# A nanobody against a Flavobacteriaceae sensory transduction regulator

The target, a sensory transduction regulator from Flavobacteriaceae (possibly one domain of it): MKKLFLTLLFFTGTLYSFSQNMDNSLLGEILEKNADTLGGATGNWKLLYKETPMLCVTDQTNNRMRIISPITESSNLDKDLLLDSMTANFHSALDVKYAISNGILWSVYIHPLKELTPEQIESAISQVYYAATTFGTTFTSTELIFGGGAAKEKSEPKIIEEKTRKF

The starting nanobody (VHH): QVQLQESGGGLVQPGGSLRLSCAASGFTKFYLSMSWVRQAPGEGREWVSSIYRPGGRTYYADSVKGRFTIARDNVKNTLYLLMDSLKSDDTAVYYCARREVFDLGKVSWGQGTQVTVSS

Structure prediction before any mutation:
């Protein structure tokens, strides 16, 4: 009779491991663990990941989050780079996308916040990083490009021929 | 606050070489790009070269392409401009500039270093 009660208690204990929602507190801990440097404010973090700058922004009221990394100014994009980015959004960028905002090309991850696991957040950080750093070559969000593609430098970006390029 | 300090300018003969350095001081690892910009006497500023933090992508003005190389040392937080095959038209004050990630309208500037190319 005592052995049956011990078995039930053990089974009940294992059920509690599946119930944790993601929030700003847990997300901040995951960012701290994975970033080289973490700054900013809760829900509006700035970080370096493998020397690449990123923003992580949450909206807990609307259950949304973003991890974004700036790549280059949109003036550096020719038609071929734009088409390659659009093509990659379907295929090789996986869970991230190339997108333009305020004259900047970004690597972008967007997801509902509370449904995310720690592992999904770590994957998202990595995917944002690889999409940003492989822009102009393989346009991939994973590190597994060494056997699948000849990383070919695209033709040199067109330099704007204005003497007063914006700074 | 970020402070940028250029060095390595000087007088050089045509066809000569120089290496400019730009040291960044203060805490600031959150930038999109670093650039070299030059200003010849009586002229406006001319963009020379940029290096972007993601992937280390480099861009050059047509006037310097093939002669100048931009590079960054992440350990020293130092930007370099390697200038080869210098011409009299390269005579200018060379400025280091840095574009912020989180305020994309903000550019931080150094004080400049003089490069003079003459016989």
């Amino acid at each position: 009779m005592k052995k049956l009660f011990l078995t039930l208690l053990f089974f009940t204990g294992t059920l509690y491991s599946f119930s944790q929602n993601m929030d700003n507190s847990l997300l901040g801990e995951i960012l701290e663990k994975n970033a080289d440097t973490l700054g900013g404010a809760t829900g509006n973090w700035k970080l370096l990941y493998k020397e690449t700058p990123m923003l992580c922004v949450t909206d807990q009221t609307n259950n949304r989050m973003r991890i974004i990394s700036p790549i280059t100014e949109s003036s550096n994009l020719d038609k071929d780079l734009l088409l390659d980015s659009m093509t990659a959004n379907f295929h090789s960028a996986l869970d991230v996308k190339y997108a333009i905002s305020n004259g900047i090309l970004w690597s972008v991850y967007i997801h509902p916040l509370k449904e995310l696991t720690p592992e999904q957040i770590e994957s998202a950080i990595s995917q944002v990083y690889y999409a940003a750093t492989t822009f102009g070559t393989t346009f991939t969000s994973t590190e597994l490009i060494f056997g699948g593609g000849a990383a070919k430098e695209k033709s040199e970006p067109k330099i704007i021929e204005e003497k007063t390029r914006k700074f | 606050q970020v402070q940028l300090q250029e060095s390595g300018g000087g007088l050089v003969q045509p066809g000569g070489s120089l290496r400019l350095s730009c040291a960044a001081s203060g805490f600031t690892k959150f930038y999109l790009s670093m650039s070299w910009v030059r200003q010849a006497p009586g002229e406006g500023r001319e963009w020379v070269s940029s290096i972007y933090r993601p992937g280390g992508r480099t861009y050059y003005a047509d006037s310097v392409k093939g002669r100048f190389t931009i590079a960054r040392d992440n350990v020293k937080n130092t930007l370099y401009l390697l200038m080869d095959s210098l011409k009299s038209d390269d005579t200018a004050v060379y400025y280091c500039a840095r574009r912020e990630v989180f305020d994309l309208g903000k550019v931080s500037w150094g004080q400049g270093t003089q490069v003079t190319v003459s016989s």

Residues are numbered sequentially along each chain, without an antibody numbering scheme. Each effect described here is judged from a predicted interface, so structures and outcomes are both computed, not measured.

The site lies largely on the target's strands. The binder's first loop, CDR1, rests on target Lys46, Leu47, Leu48 and Pro70. CDR2 meets target Glu51 to Pro53, Thr72, Glu73, Asn76, Ala132 and Phe135, while CDR3 reaches target residues including Lys46, Leu55, Pro70 and Ile104. The starting model also places the target's C-terminal stretch, notably Phe167, against the nanobody framework.

Each variant is built on the best design so far, called the reference, and compared with it. The starting nanobody is the first reference.

## The loops over the target's strands

L32I ranks worse than the reference. Binder Leu32, in CDR1, rests against target Pro70, whereas the isoleucine variant cannot be placed reliably on the target. The two side chains are equal in size, so shape is the likely issue: isoleucine branches next to the backbone and may fit this position less well.

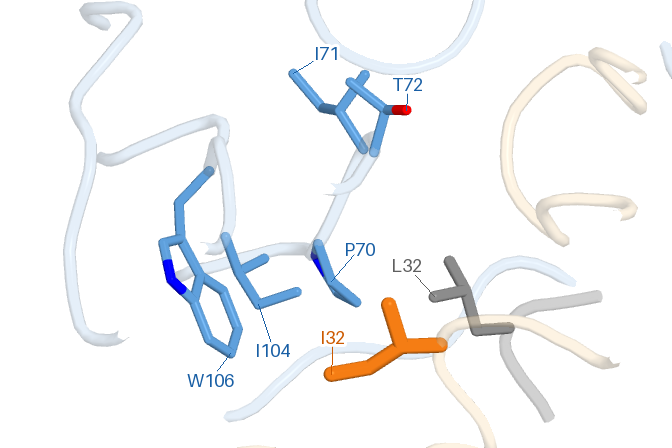
L32I near target Pro70, Ile104 and Trp106, with the old side chain in gray, the new one in orange and target residues in blue. These views use one predicted model apiece and draw its polar contacts as dashes; the text goes by what most predictions agree on, which may be fewer bonds.

F102V is predicted to diminish binding sharply. In CDR3, the ring of binder Phe102 lies against target Lys46 and Leu55, and with valine no dependable complex emerges. A ring can cover both a leucine and the hydrocarbon stem of a lysine, a span for which valine is probably too short.

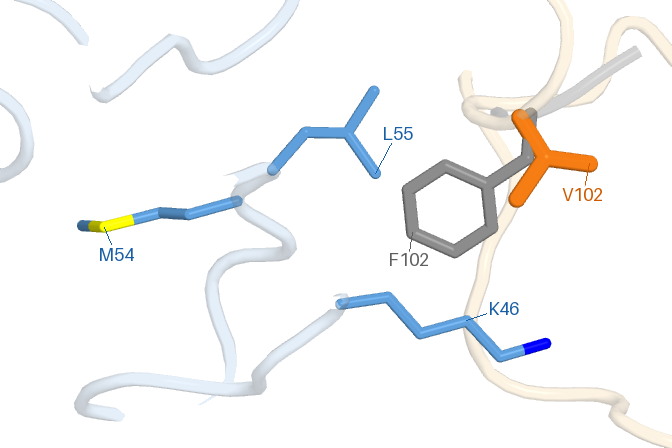
F102V with target Lys46, Met54 and Leu55.

With G55Y+R99Y, computed binding goes far down. Binder Gly55 in CDR2 only grazes target Thr133, and binder Arg99 in CDR3 forms a salt bridge with target Glu73. The variant's placement is uncertain. Crowding at the former glycine or loss of the charge pair could be responsible, but the two cannot be separated here.

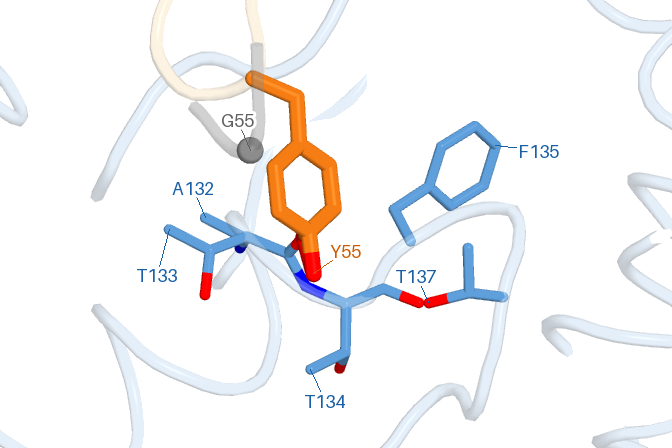
G55Y with target Ala132, Thr133, Thr134 and Phe135.

F102W leaves predicted binding essentially unchanged, so the reference keeps Phe102. Tryptophan retains the contacts with target Lys46 and Leu55 and extends to Pro53 and Met54, while binder Arg53 stops packing against target Glu51. The larger ring is tolerated, but touching more of the target brings no net gain.

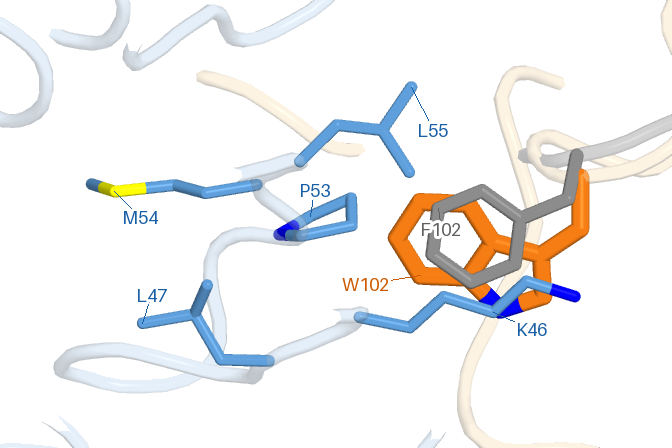
F102W with target Lys46, Pro53, Met54 and Leu55.

P54Q+V101M ranks worse. In the reference, Pro54 of CDR2 sits against target Thr52 and Ala132, and Val101 of CDR3 against target Pro53 and Pro70. Both mutations put longer, more flexible side chains in place of compact ones. The variant yields no trustworthy arrangement, and either change could account for the decline.

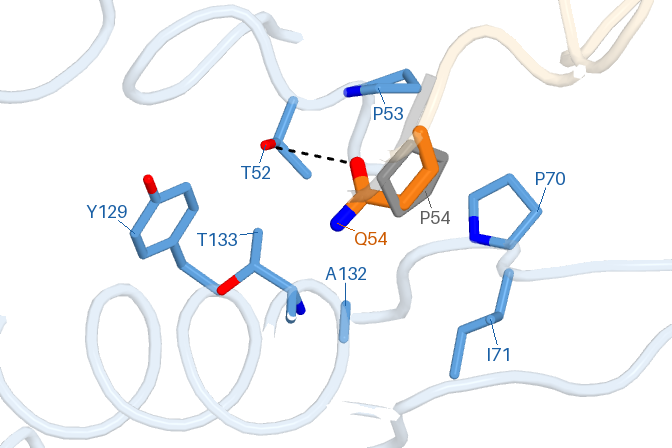
P54Q with target Thr52, Pro53, Ala132 and Thr133.

For Y31L, predicted binding is greatly reduced. Binder Tyr31 in CDR1 makes only glancing contact with target Pro53, and the leucine variant has no well-defined position on the target. The contacts do not explain so large an effect, although the tyrosine may help support the binder's own loops.

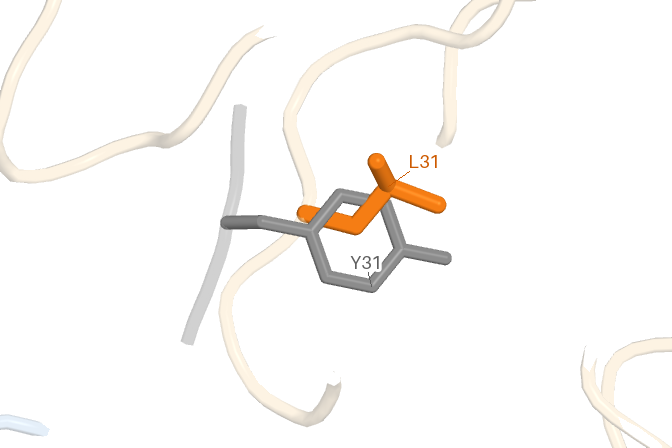
Y31L, with no target residue near enough to be drawn.

Y52L also ranks far worse. Binder Tyr52 in CDR2 leans on target Thr72 and hydrogen-bonds to Glu73, while the variant cannot be modelled with confidence. Leucine offers neither a flat ring nor a hydroxyl group, which plausibly makes it a poor partner for this polar patch.

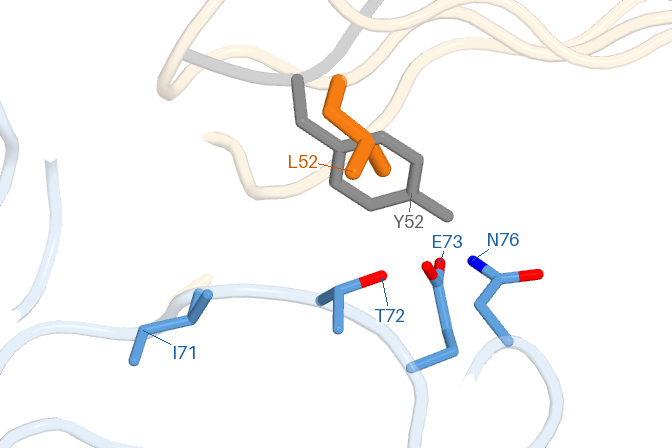
Y52L with target Ile71, Thr72, Glu73 and Asn76.

## The flanks at target Phe167 and Leu48

Computed binding holds about level with V107I, and the mutation is not carried forward. Binder Val107, late in CDR3, touches target Phe167, but isoleucine finds no consistent partner. That this contact can lapse at no clear cost suggests it contributes little.

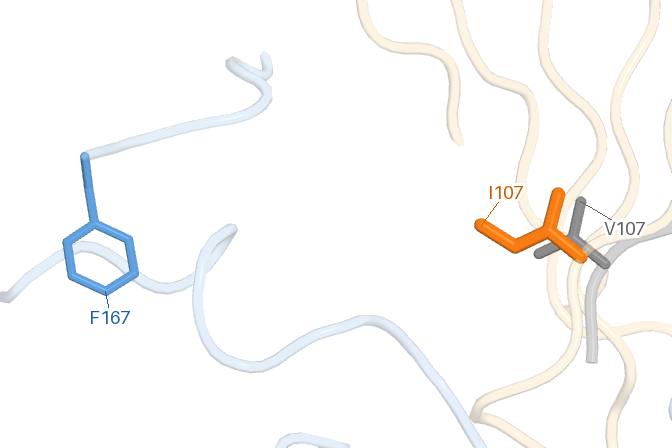
V107I with target Phe167.

K29M is predicted to diminish binding greatly. Binder Lys29 in CDR1 lies along target Leu48, and with methionine the binding geometry becomes uncertain. Methionine could in principle supply similar nonpolar packing, so the lysine's charged tip may matter in a way that this contact does not reveal.

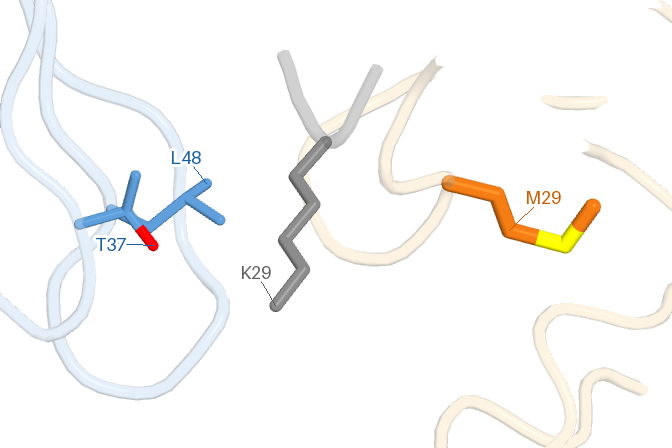
K29M, with the variant laid onto the reference pose, near target Thr37 and Leu48.

## Around target Pro53 and Leu55

R53L+P54V ranks better and becomes the reference. In CDR2, binder Arg53 packs against target Glu51 and Pro53, forming both a salt bridge and a backbone hydrogen bond with Glu51. Leucine keeps only the Pro53 contact. Next door, replacing binder Pro54 with valine preserves the contact with target Ala132 and trades Thr52 for Thr133. Binder Phe30 also gains a contact with target Pro53.

The polar links from position 53 thus appear dispensable. Nonpolar packing may suit this patch better, or removing the proline may let the loop settle, but neither mutation can be credited alone.

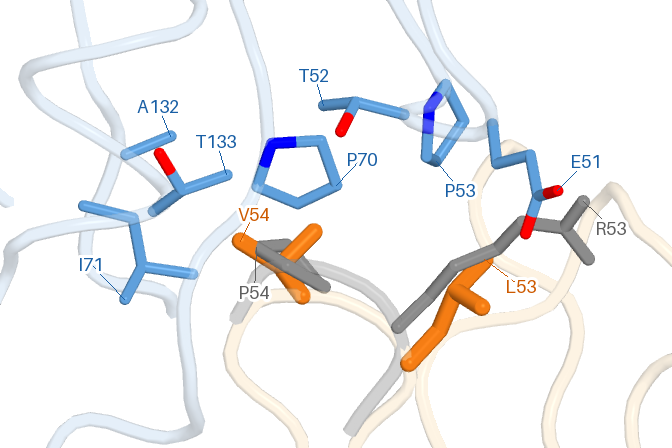
R53L+P54V with target Glu51, Thr52, Pro53, Ala132 and Thr133.

With F102Y, predicted binding is about the same, and phenylalanine stays. Tyrosine meets target Lys46 and Leu55 just as binder Phe102 does, and its hydroxyl adds no new partner. Taken with the valine and tryptophan variants, this suggests that the position needs a large side chain and that any of these three aromatic rings will serve.

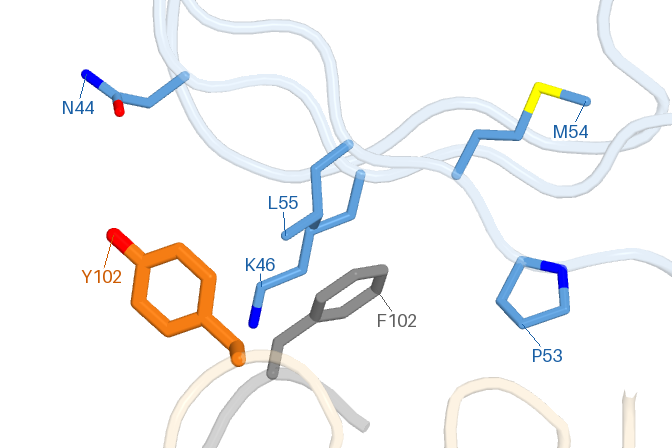
F102Y with target Asn44, Lys46, Met54 and Leu55.

L53A is predicted to boost binding and is carried forward alongside Val54. Alanine still touches target Pro53, as leucine does. The difference appears at binder Val54, which leaves target Thr133 and gains Pro53, Pro70 and Ile71. A smaller residue at 53 probably lets its neighbour sit more snugly on this nonpolar surface, so a mutation's value can lie in another residue's contacts.

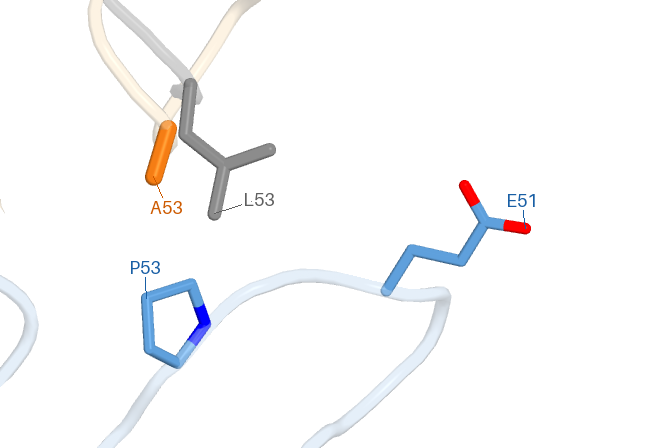
L53A with target Glu51 and Pro53.

## Polar contacts at target Phe135 and Glu73

R57Y sends computed binding steeply down. Binder Arg57 in CDR2 lies against target Phe135 and hydrogen-bonds to the backbone of Ala132 and Phe135. Tyrosine keeps the packing but loses those bonds, and the binder shifts on the target. Arginine's reach and multiple hydrogen-bond donors seem well matched to backbone carbonyls where a target helix gives way to a loop.

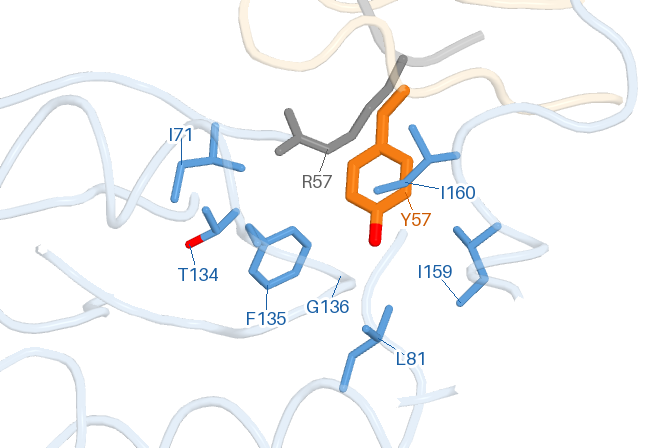
R57Y with target Thr134, Phe135 and Gly136.

Y52F+R99N ranks far worse. In the current reference, binder Tyr52 contacts target Thr72 and Glu73 and hydrogen-bonds to Asn76. Phenylalanine preserves the packing without that bond. At binder position 99, the salt bridge to target Glu73 gives way to a hydrogen bond from asparagine, and elsewhere binder Val54 regains target Thr133. Weaker polar pairing is a likely cause, though each mutation's share is unknown.

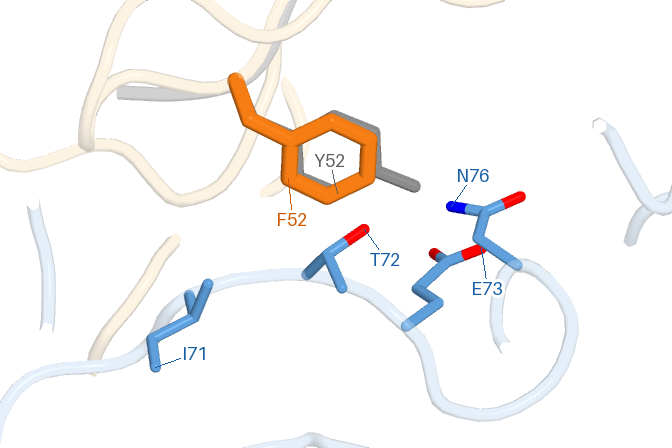
Y52F with target Thr72, Glu73 and Asn76.

## CDR3 at target Pro70

Predicted binding is reduced by V101M. Binder Val101 now touches only target Pro70, and methionine keeps that contact while adding Pro53 and Met54. The extra contacts do not explain the decline, but a long, flexible chain may be costly to fit where a compact one suffices. The result agrees with the earlier P54Q+V101M variant, without showing what the glutamine does.

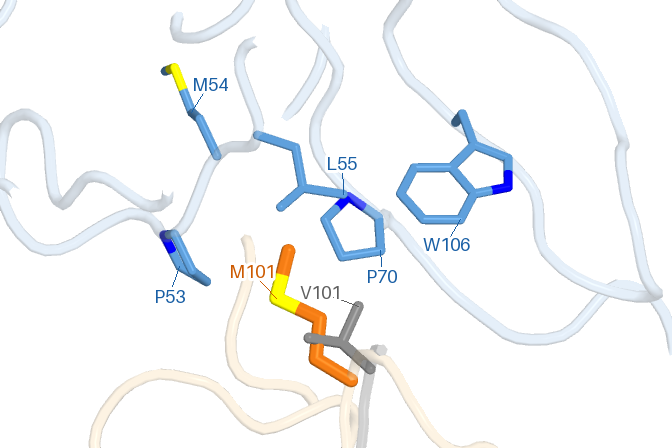
V101M with target Pro53, Met54 and Pro70.

## CDR1 and the strand carrying target Leu48

F30H ranks worse. Binder Phe30 spreads across target Lys46, Leu47, Leu48 and Pro53, whereas histidine holds on to Leu48 alone. Binder Leu32 also loses target Ile104, and binder Arg57 loses its bond to the backbone of target Ala132. The smaller, more polar ring appears to cover this surface poorly and to loosen other parts of the interface.

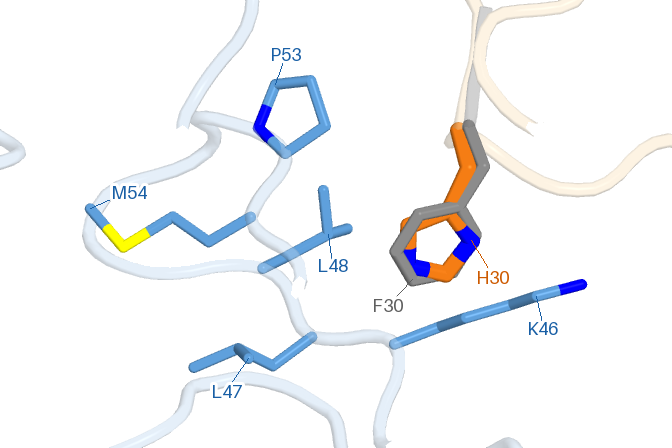
F30H with target Lys46, Leu47, Leu48 and Pro53.

With T28D, predicted binding is improved, and the variant becomes the reference. Neither threonine nor aspartate at this CDR1 position makes a lasting contact with the target, although the binder's placement changes. Direct contacts therefore leave the gain unexplained. An effect on loop shape or charge distribution is possible.

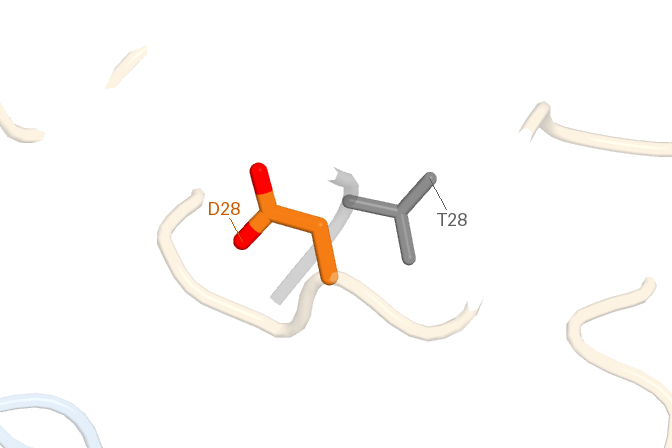
T28D, with no target residue close enough to appear.

Computed binding goes far down for K29M+F30Y, and neither mutation is kept. Binder Lys29 now has a salt bridge to target Glu51 as well as its Leu48 contact, and binder Phe30 still covers target Lys46 to Leu48 and Pro53. The variant gives no reliable complex. K29M alone is very damaging in the starting design and may be enough to explain this result, so the effect of tyrosine at 30 remains open.

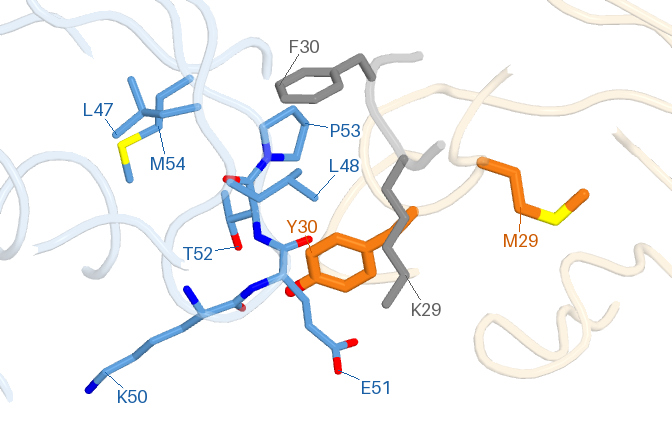
K29M+F30Y, with the variant laid onto the reference pose, near target Leu47, Leu48, Glu51 and Pro53.

## The interface as a whole

The best design of the series carries T28D+R53A+P54V relative to the start. It ranks far better than the starting nanobody, and its interface is predicted with moderate confidence.

Its sequence: QVQLQESGGGLVQPGGSLRLSCAASGFDKFYLSMSWVRQAPGEGREWVSSIYAVGGRTYYADSVKGRFTIARDNVKNTLYLLMDSLKSDDTAVYYCARREVFDLGKVSWGQGTQVTVSS

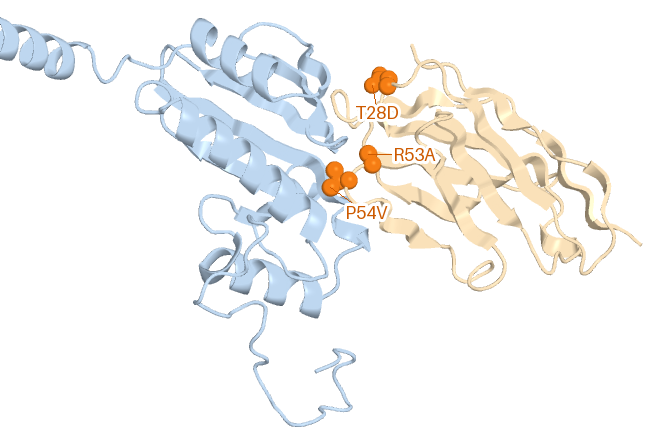
The whole final complex, with the target in pale blue, the binder in pale orange and side chains that differ from the start as orange spheres.

In this model the CDRs carry the interface. The initial contacts with the target's C-terminal stretch are absent, as is the salt bridge from binder Arg99 to target Glu73.

On the target's strands, the predictions favor well-fitted nonpolar side chains. These are phenylalanine at binder position 30, over target Lys46 to Leu48 and Pro53, and an aromatic ring at 102, over target Lys46 and Leu55. Binder Leu32 and Val101 suit the surface around target Pro70. In CDR2, alanine at 53 is favored together with valine at 54, which reaches target Thr52, Pro53, Pro70, Ile71 and Ala132.

Around this packing, the predictions favor specific polar partners: binder Lys29 for target Glu51, binder Tyr52 for target Glu73 and Asn76, and binder Arg57 for the backbone of target Ala132 and Phe135. They also prefer Asp28 and Tyr31 in the binder, despite little or no direct contact.

To preserve predicted binding, avoid exchanging those polar partners for side chains that only pack, shrinking position 102 to valine, or putting histidine at 30. Added bulk is no general remedy either: it brings no gain at 102, and the more compact choice ranks better at both 53 and 101.